# Substitutions in a minibinder against an ant MADF domain protein

The target is a MADF domain-containing protein from ants (Formicidae), and the sequence used may represent one domain of it. The site is a largely helical surface with adjoining loops, addressed by a 73-residue minibinder through two helices.

Target sequence: MFYKEDEDGNLLDDISESKELDKEIISIVRANRFLYNKNEKLYSNTQMKRLAWTTIGENLSKKKTGVEVEHRFAQLRQRFVKERKKVIQSQGRSGAGASHQIYTPQWDLYNDLMFLADTIKHRK

Starting binder sequence: QEEEEDELEEIFDILAGIYLVLMALMAKLRFELRENGNEEAEEILKFLEEIQEEFAEAIEEAIEKIEEEEEEQ

Backbone model:
């Protein structure tokens, strides 16, 4: 018997759609360096970035406003920074015992966000 | 004076519009190529990226000229 969608089934579908939308957002931002790289001249142009976020939102498989897209990407970047810090800190421990382990992120989107790695300063 | 500023802003609007249309087109192509990539499609996408970067540079130049004229007034 096919499983019918219930009221809580929308929650599970939202989680899966959110991951796919996140991948769409990440892919577009990755291709447009001025949205994330402070060395780009357009990075500080507020009007151009606002238009770009709006355009991204209009072209997602589930439409979003530019504000929603920009906010979501900021959340993704913040989480990536935290995960990246754990990785780098685990790599800097040389001379540890025989079972020294490198932290491996369990977040599905971590590798998709690796293009941000050079743009992020870490305290260690 | 005012005519030059209006002309530069019209140029900015055109360039930004073209840039954003390219962004949307390339986003759709990248999603299709993600699953069914082929060599010709990848070369087309790379060419579009080069064109988009040329428009980004032109937009930056237009912004600089607009800012210079505002400072002179």
């Amino acid at each position: 018997m096919f499983y019918k969608e219930d009221e809580d089934g929308n929650l599970l579908d939202d989680i899966s759609e959110s991951k796919e939308l996140d991948k769409e957002i990440i892919s577009i931002v990755r291709a447009n360096r001025f949205l994330y790289n402070k060395n780009e001249k357009l990075y500080s142009n507020t009007q151009m970035k606002r238009l770009a976020w709006t355009t991204i939102g209009e072209n997602l498989s589930k439409k979003k406003t530019g504000v929603e897209v920009e906010h979501r990407f900021a959340q993704l970047r913040q989480r990536f920074v935290k995960e990246r810090k754990k990785v780098i800190q685990s790599q800097g421990r040389s001379g540890a015992g025989a079972s020294h382990q490198i932290y491996t992120p369990q977040w599905d989107l971590y590798n998709d966000l690796m293009f941000l790695a050079d743009t992020i300063k870490h305290r260690k | 004076q005012e005519e030059e500023e209006d002309e530069l802003e019209e140029i900015f609007d055109i360039l930004a519009g073209i840039y954003l249309v390219l962004m949307a087109l390339m986003a759709k192509l990248r999603f299709e190529l993600r699953e069914n990539g082929n060599e010709e499609a990848e070369e087309i996408l790379k060419f579009l990226e080069e064109i988009q970067e040329e428009f980004a540079e032109a937009i930056e130049e237009a912004i600089e000229k607009i800012e210079e004229e505002e400072e002179e007034q």

All structures and effects on binding described here are computational predictions, not measurements. Each design modifies the running best, initially the starting binder, and is compared with it.

## Design 1: L to V at position 20 and E to A at position 60

Binder L20, in helix 1, rests on target M48, L51, A52 and T55. Binder E60, in helix 2, lies against target K41 and L42, close to the like charge of target E40.

The paired change seems to help predicted binding, and this design becomes the running best. V20 keeps target L51 and T55, while A60 still meets K41 and L42. Relief of repulsion from E40 is a plausible cause, although the smaller side chain at position 20 may also contribute.

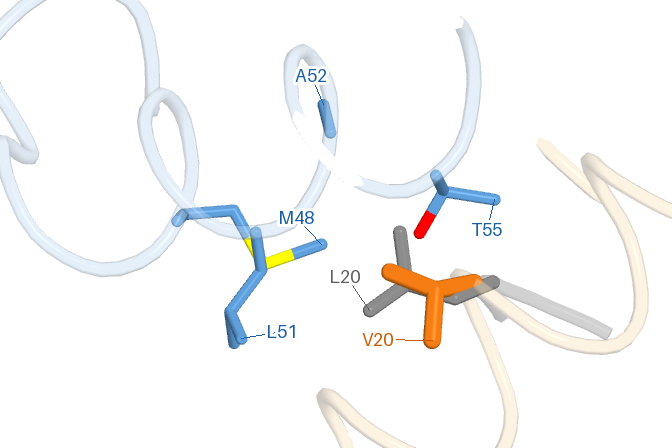
L to V at position 20 beside target M48, L51, A52 and T55, with the old side chain gray, the new one orange and target residues blue. The close-ups each come from a single predicted structure, whose polar contacts are dashed; some don't hold up in repeat predictions, and the text doesn't count them.

## Design 2: F to R at position 12 and M to L at position 23

Both sites are in helix 1. Binder F12 lies on target Q47 and M48, and binder M23 on target N32, A52, T55 and I56.

What these substitutions do, in essence, is sharply reduce predicted binding, and neither is kept. No reliable bound arrangement emerges. Replacing an aromatic ring with a charge may be costly, but this design cannot separate the two substitutions.

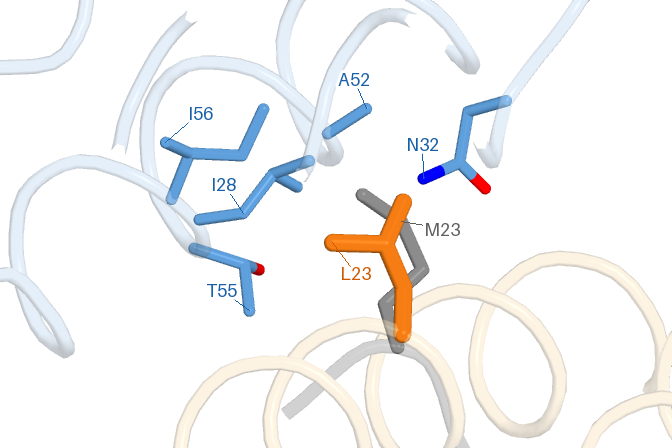
M to L at position 23, with target I28, N32, A52, T55 and I56.

## Design 3: M to L at position 23 and E to T at position 64

Binder M23 again starts against target N32, A52, T55 and I56. Binder E64, in helix 2, only grazes target K41.

The takeaway for this pair is that predicted binding improves, and both substitutions carry forward. L23 retains target A52, T55 and I56, while T64 has no persistent partner. Binder K28 and F31 now reach target N59 and S61, respectively. Leucine, less flexible than methionine, may seat the helix better, though its share of the gain is unresolved. Its acceptance here points to R12 as the problem in design 2.

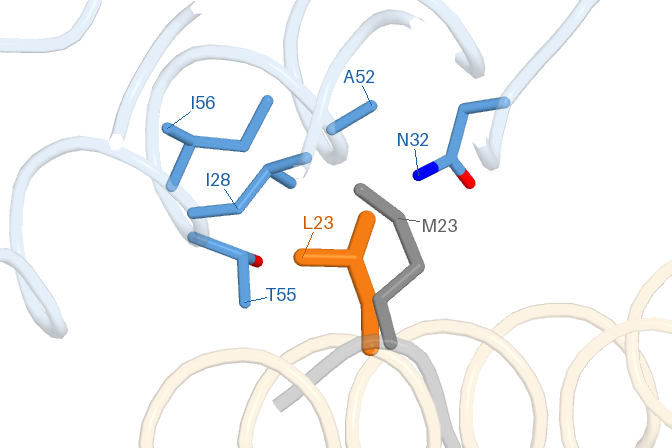
M to L at position 23, shown among target I28, N32, A52, T55 and I56.

## Design 4: K to L at position 28

Binder K28, in helix 1, leans on target N59.

It would seem that leucine here leaves predicted affinity far lower, so K28 stays. The complex cannot be modelled with confidence. Leucine cannot offer lysine's hydrogen bonding to a polar neighbor, though one peripheral contact hardly explains so large a loss.

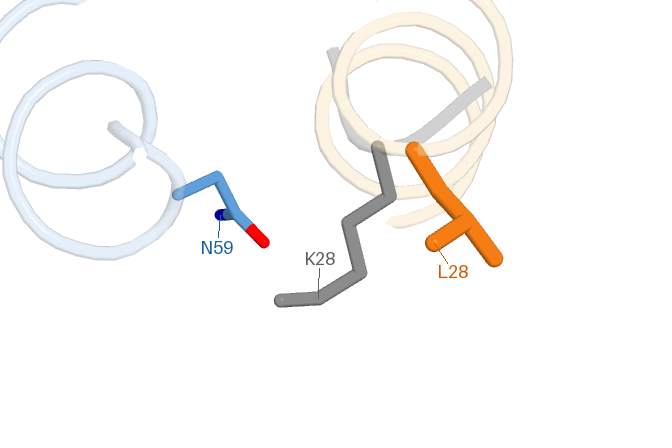
K to L at position 28, beside target N59.

## Design 5: E to Y at position 53

Binder E53, in helix 2, forms a salt bridge with target R33 while sitting near the acidic target E40.

With the running best as the baseline, tyrosine lowers predicted affinity and is not adopted. Y53 rests against R33 without pairing with its charge, and binder I59 loses target L42. The salt bridge appears to be worth more than relief from the nearby like charge.

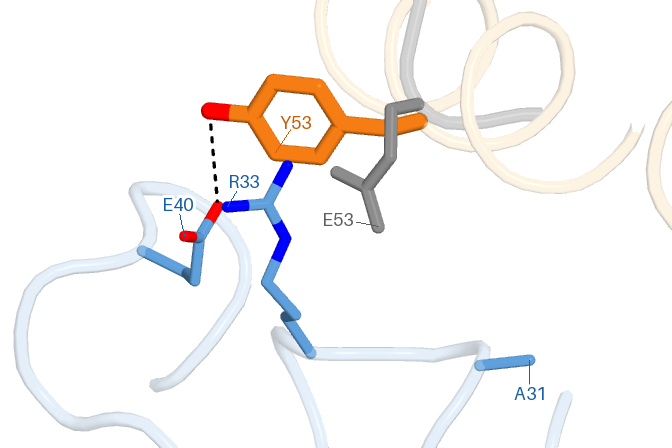
E to Y at position 53, with target A31, R33 and E40.

## Design 6: L to Y at position 23

Binder L23 nestles against target A52, T55 and I56.

The change to tyrosine seems to hurt predicted binding severely, and L23 remains. No dependable placement of the binder is found. A space that accepts methionine and leucine is probably too tight for a rigid ring bearing a hydroxyl.

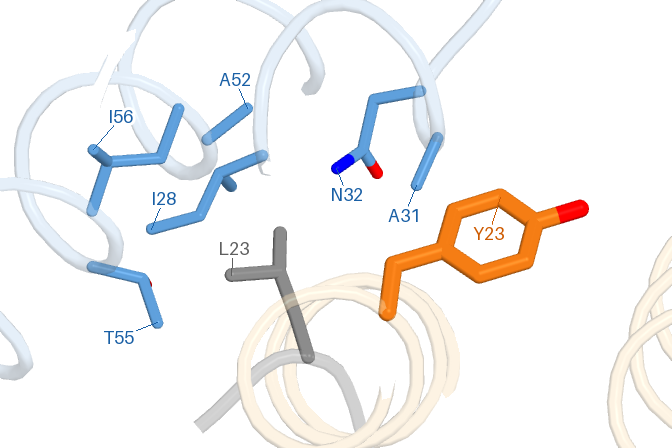
L to Y at position 23, with target I28, A31, N32, A52, T55 and I56.

## Design 7: F to R at position 31

Binder F31, in helix 1, contacts target E24 and S61.

What arginine does here is greatly boost predicted binding, making this the running best. R31 forms a salt bridge with target E24, hydrogen-bonds to the backbone of target N59 and keeps S61. Binder R30 gains target I28 and binder R34 gains E24, while binder K28 trades its packing on N59 for a hydrogen bond. Arginine likely satisfies acidic and backbone oxygens that a phenyl ring could only cover.

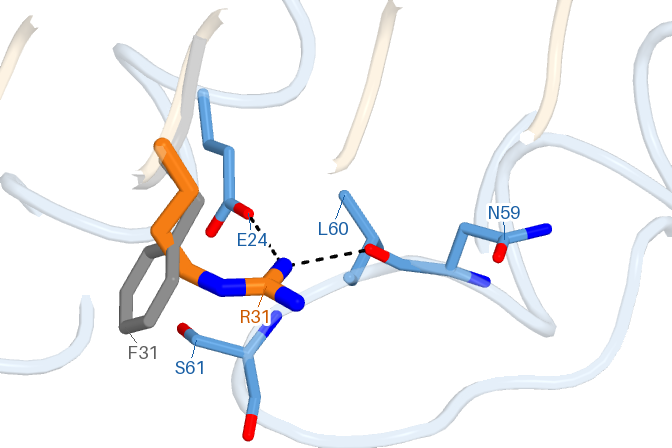
F to R at position 31, with target E24, N59, L60 and S61.

## Design 8: E to G at position 50 and A to V at position 56

In helix 2, binder E50 has no lasting target contact, and binder A56 just brushes target L42.

The takeaway is that predicted binding holds roughly steady, so the running best is unchanged. G50 remains unengaged, V56 meets target F34 and L42, and binder Y19 gains target A52. However, binder A27 loses target I28 and binder I63 loses target N45. Gains and losses may cancel, and glycine may also weaken the helix.

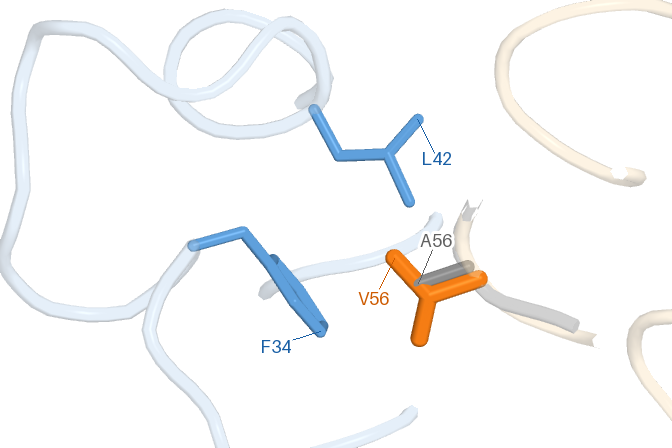
A to V at position 56, with target F34 and L42.

## Design 9: F to R at position 12 and Q to N at position 52

Binder F12 covers target Q47 and M48. Binder Q52, in helix 2, hydrogen-bonds to target N32.

It would seem that this pair leaves predicted affinity much lower, and it is set aside. The binding geometry becomes uncertain. The shorter asparagine might fall short of N32, but R12, shared with design 2, could account for the loss alone.

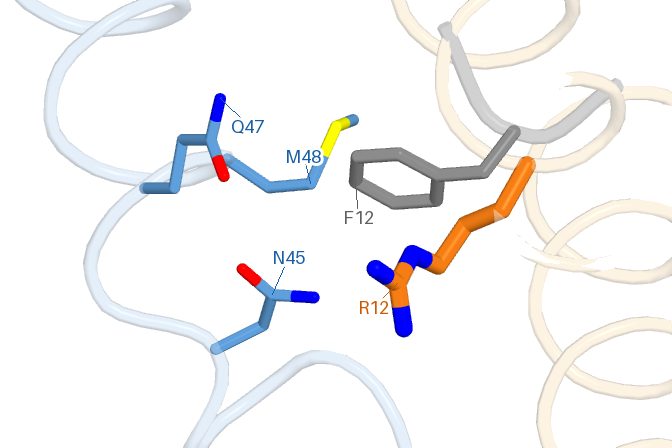
F to R at position 12, with target N45, Q47 and M48.

## Design 10: A to M at position 16 and A to V at position 27

In helix 1, binder A16 lightly touches target M48 and L51, and binder A27 sits on target I28.

Relative to the running best, the pair lowers predicted affinity, and both alanines stay. M16 packs against target M48 and L51, and V27 against target I28, I56 and N59. Yet binder F12 loses M48, and binder K28 loses its hydrogen bond to N59. Added bulk at either site may displace more useful contacts.

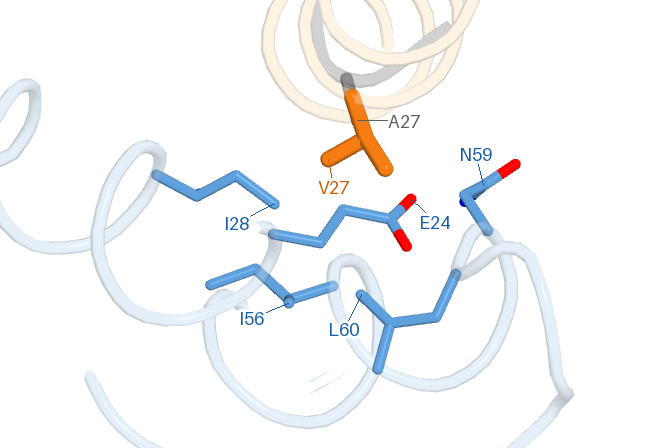
A to V at position 27, with target E24, I28, I56, N59 and L60.

## Design 11: A to K at position 16 and R to K at position 34

Binder A16 skims target M48 and L51. Binder R34, in helix 1, lies against target E24 and forms a salt bridge with it.

The two lysines seem to hurt predicted binding badly and are not retained. K16 hydrogen-bonds to target Q47 and lies on M48 and L51, while K34 pairs with target E20 instead of E24. Binder F12 loses both Q47 and M48, and binder L23 shifts from target A52 toward I28. Despite small gains elsewhere, a long residue at position 16 again coincides with displacement of F12, suggesting crowding, though the altered salt bridge may also matter.

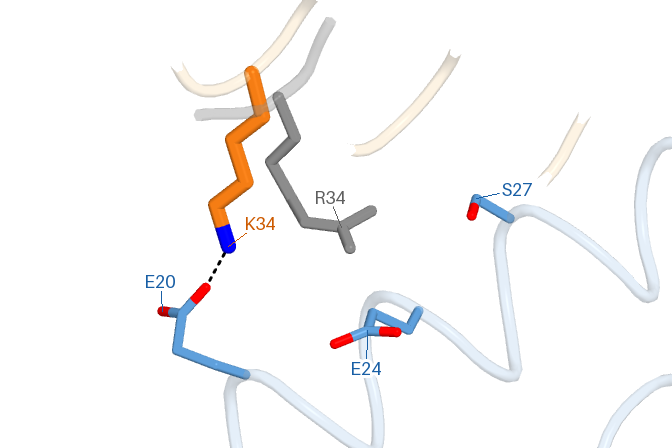
R to K at position 34, with target E20, E24 and S27.

## Design 12: E to Q at position 49 and A to F at position 60

In helix 2, binder E49 makes marginal contact with target A31, and binder A60 touches target K41.

What this pair does, essentially, is leave predicted binding as it was, and it is not carried forward. Q49 hydrogen-bonds to the backbone of target A31, F60 spans target K41 and L42, and binder E57 gains a salt bridge with K41. Binder L23 gains target I28 as binder R30 loses it, and binder I63 leaves target N45. The contacts appear redistributed with little net benefit.

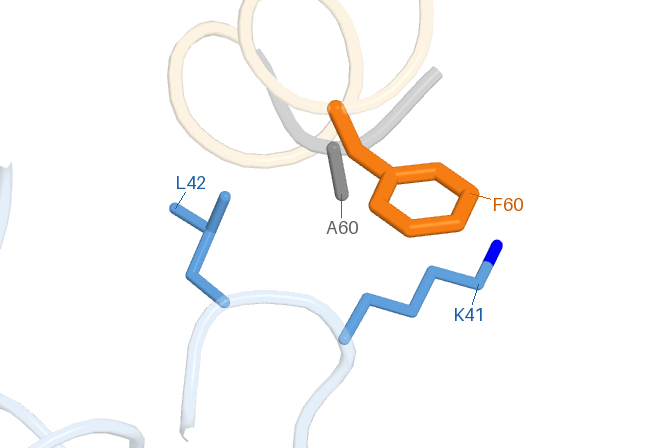
A to F at position 60, with target K41 and L42.

## Design 13: A to M at position 16 and L to N at position 23

Binder A16 sits at the edge of target M48 and L51, while binder L23 fits against target A52, T55 and I56.

The takeaway here is that predicted binding deteriorates markedly, so the running best stands. No convincing complex is obtained. Since M16 still allowed a defined complex in design 10, the likelier cause is the polar amide of N23 in a mostly nonpolar space.

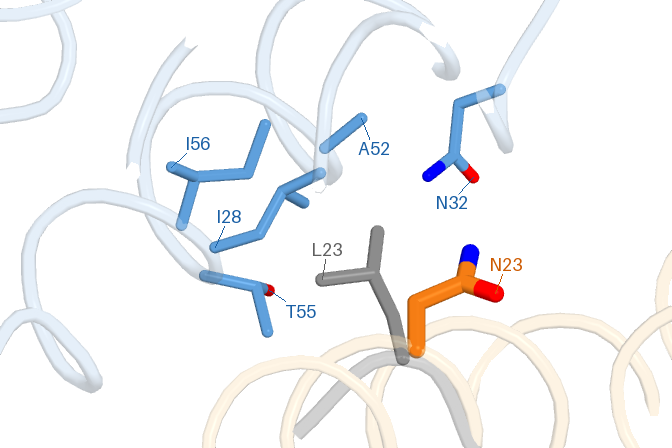
L to N at position 23, laid onto the earlier design's pose, with target I28, N32, A52, T55 and I56.

## Design 14: F to M at position 12 and I to L at position 59

Binder F12 rests on target Q47 and M48, and binder I59, in helix 2, on target L42 and M48.

It would seem that these substitutions leave predicted affinity far lower, and neither is adopted. The binder has no well-defined position. Both replacements are hydrophobic, so shape around target M48 probably matters, although either could be responsible.

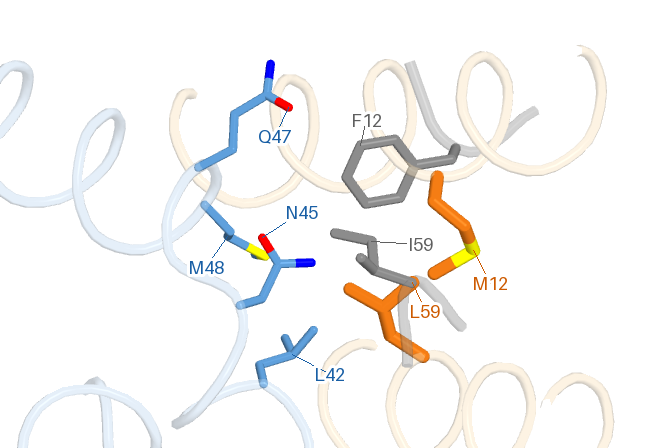
I to L at position 59 and F to M at position 12, with target L42, N45, Q47 and M48.

## Design 15: F to R at position 12

Binder F12, lying across target Q47 and M48, is the only residue changed.

Against the running best, arginine drastically lowers predicted affinity, and F12 is retained. Again no trustworthy bound structure results. This substitution alone is enough to cause the loss, supporting its role in designs 2 and 9. A flexible, charged side chain presumably cannot replace the ring's nonpolar cover of M48.

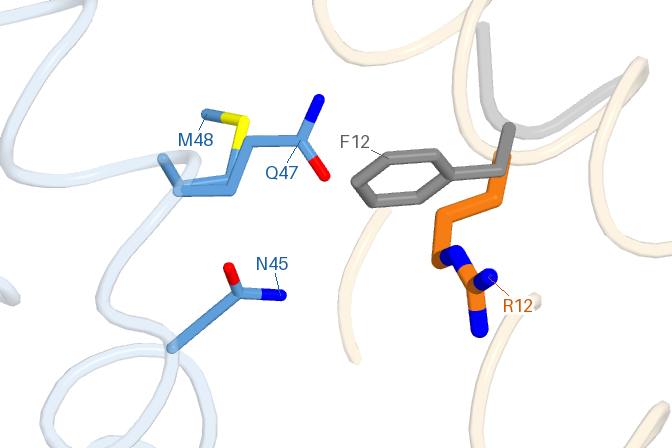
F to R at position 12, beside target N45, Q47 and M48.

## Design 16: D to A at position 13 and I to L at position 63

Binder D13, in helix 1, glances off target Q47. Binder I63, in helix 2, contacts target N45.

The change seems to hurt predicted binding and is not kept. A13 has no consistent partner, L63 still meets N45, and the distant salt bridge between binder R34 and target E24 disappears. The local contacts do not explain this result.

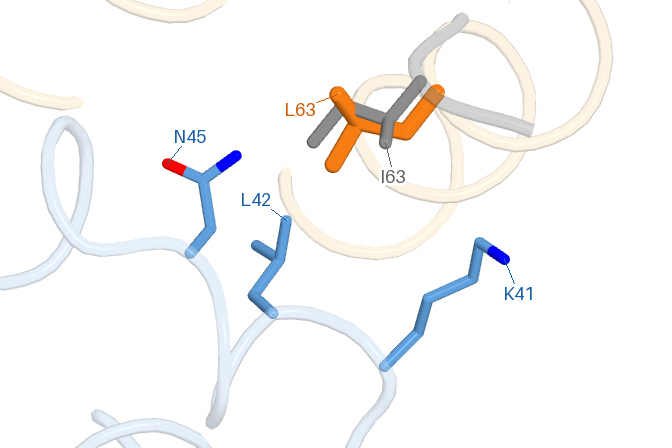
I to L at position 63, with target K41, L42 and N45.

## The overall best design

Design 7 is the overall best, with a confidently modelled interface and far better predicted binding than the start. It carries L to V at position 20, M to L at position 23, F to R at position 31, E to A at position 60 and E to T at position 64.

Final binder sequence: QEEEEDELEEIFDILAGIYVVLLALMAKLRRELRENGNEEAEEILKFLEEIQEEFAEAIAEAITKIEEEEEEQ

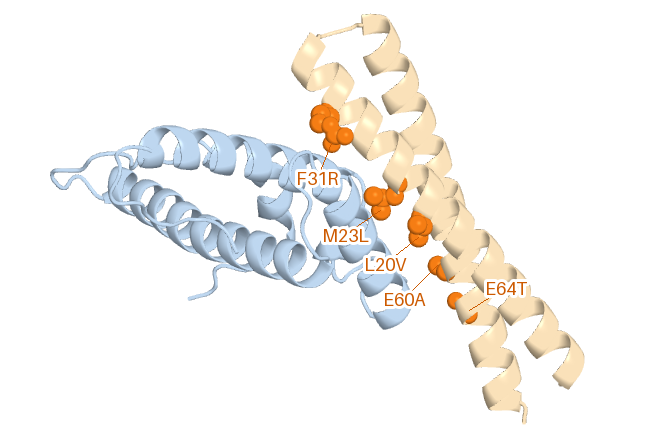
The whole final complex, with the target pale blue, the binder pale orange and side chains that differ from the start as orange spheres.

## What this target wants from a binder

The predictions favor a closely fitted nonpolar center. Binder F12 and I59 flank target M48, V20 meets target L51 and T55, and L23 meets target A52, T55 and I56. Binder Y19 lies on target F34 and M48 and, like binder Q52, hydrogen-bonds to target N32.

Around this center, they favor complementary polar groups: binder R31 and R34 for target E24, binder K28 for target N59, and binder E53 for target R33. Arginine at position 31 gives the clearest single gain. A neutral residue at position 60 appears preferable near target E40.

They disfavor arginine at position 12, tyrosine or probably asparagine at 23, leucine at 28 and tyrosine at 53. Small residues look safer at 16 and 27, although these were changed only in pairs. Added contacts bring no predicted benefit in the designs where established ones are displaced.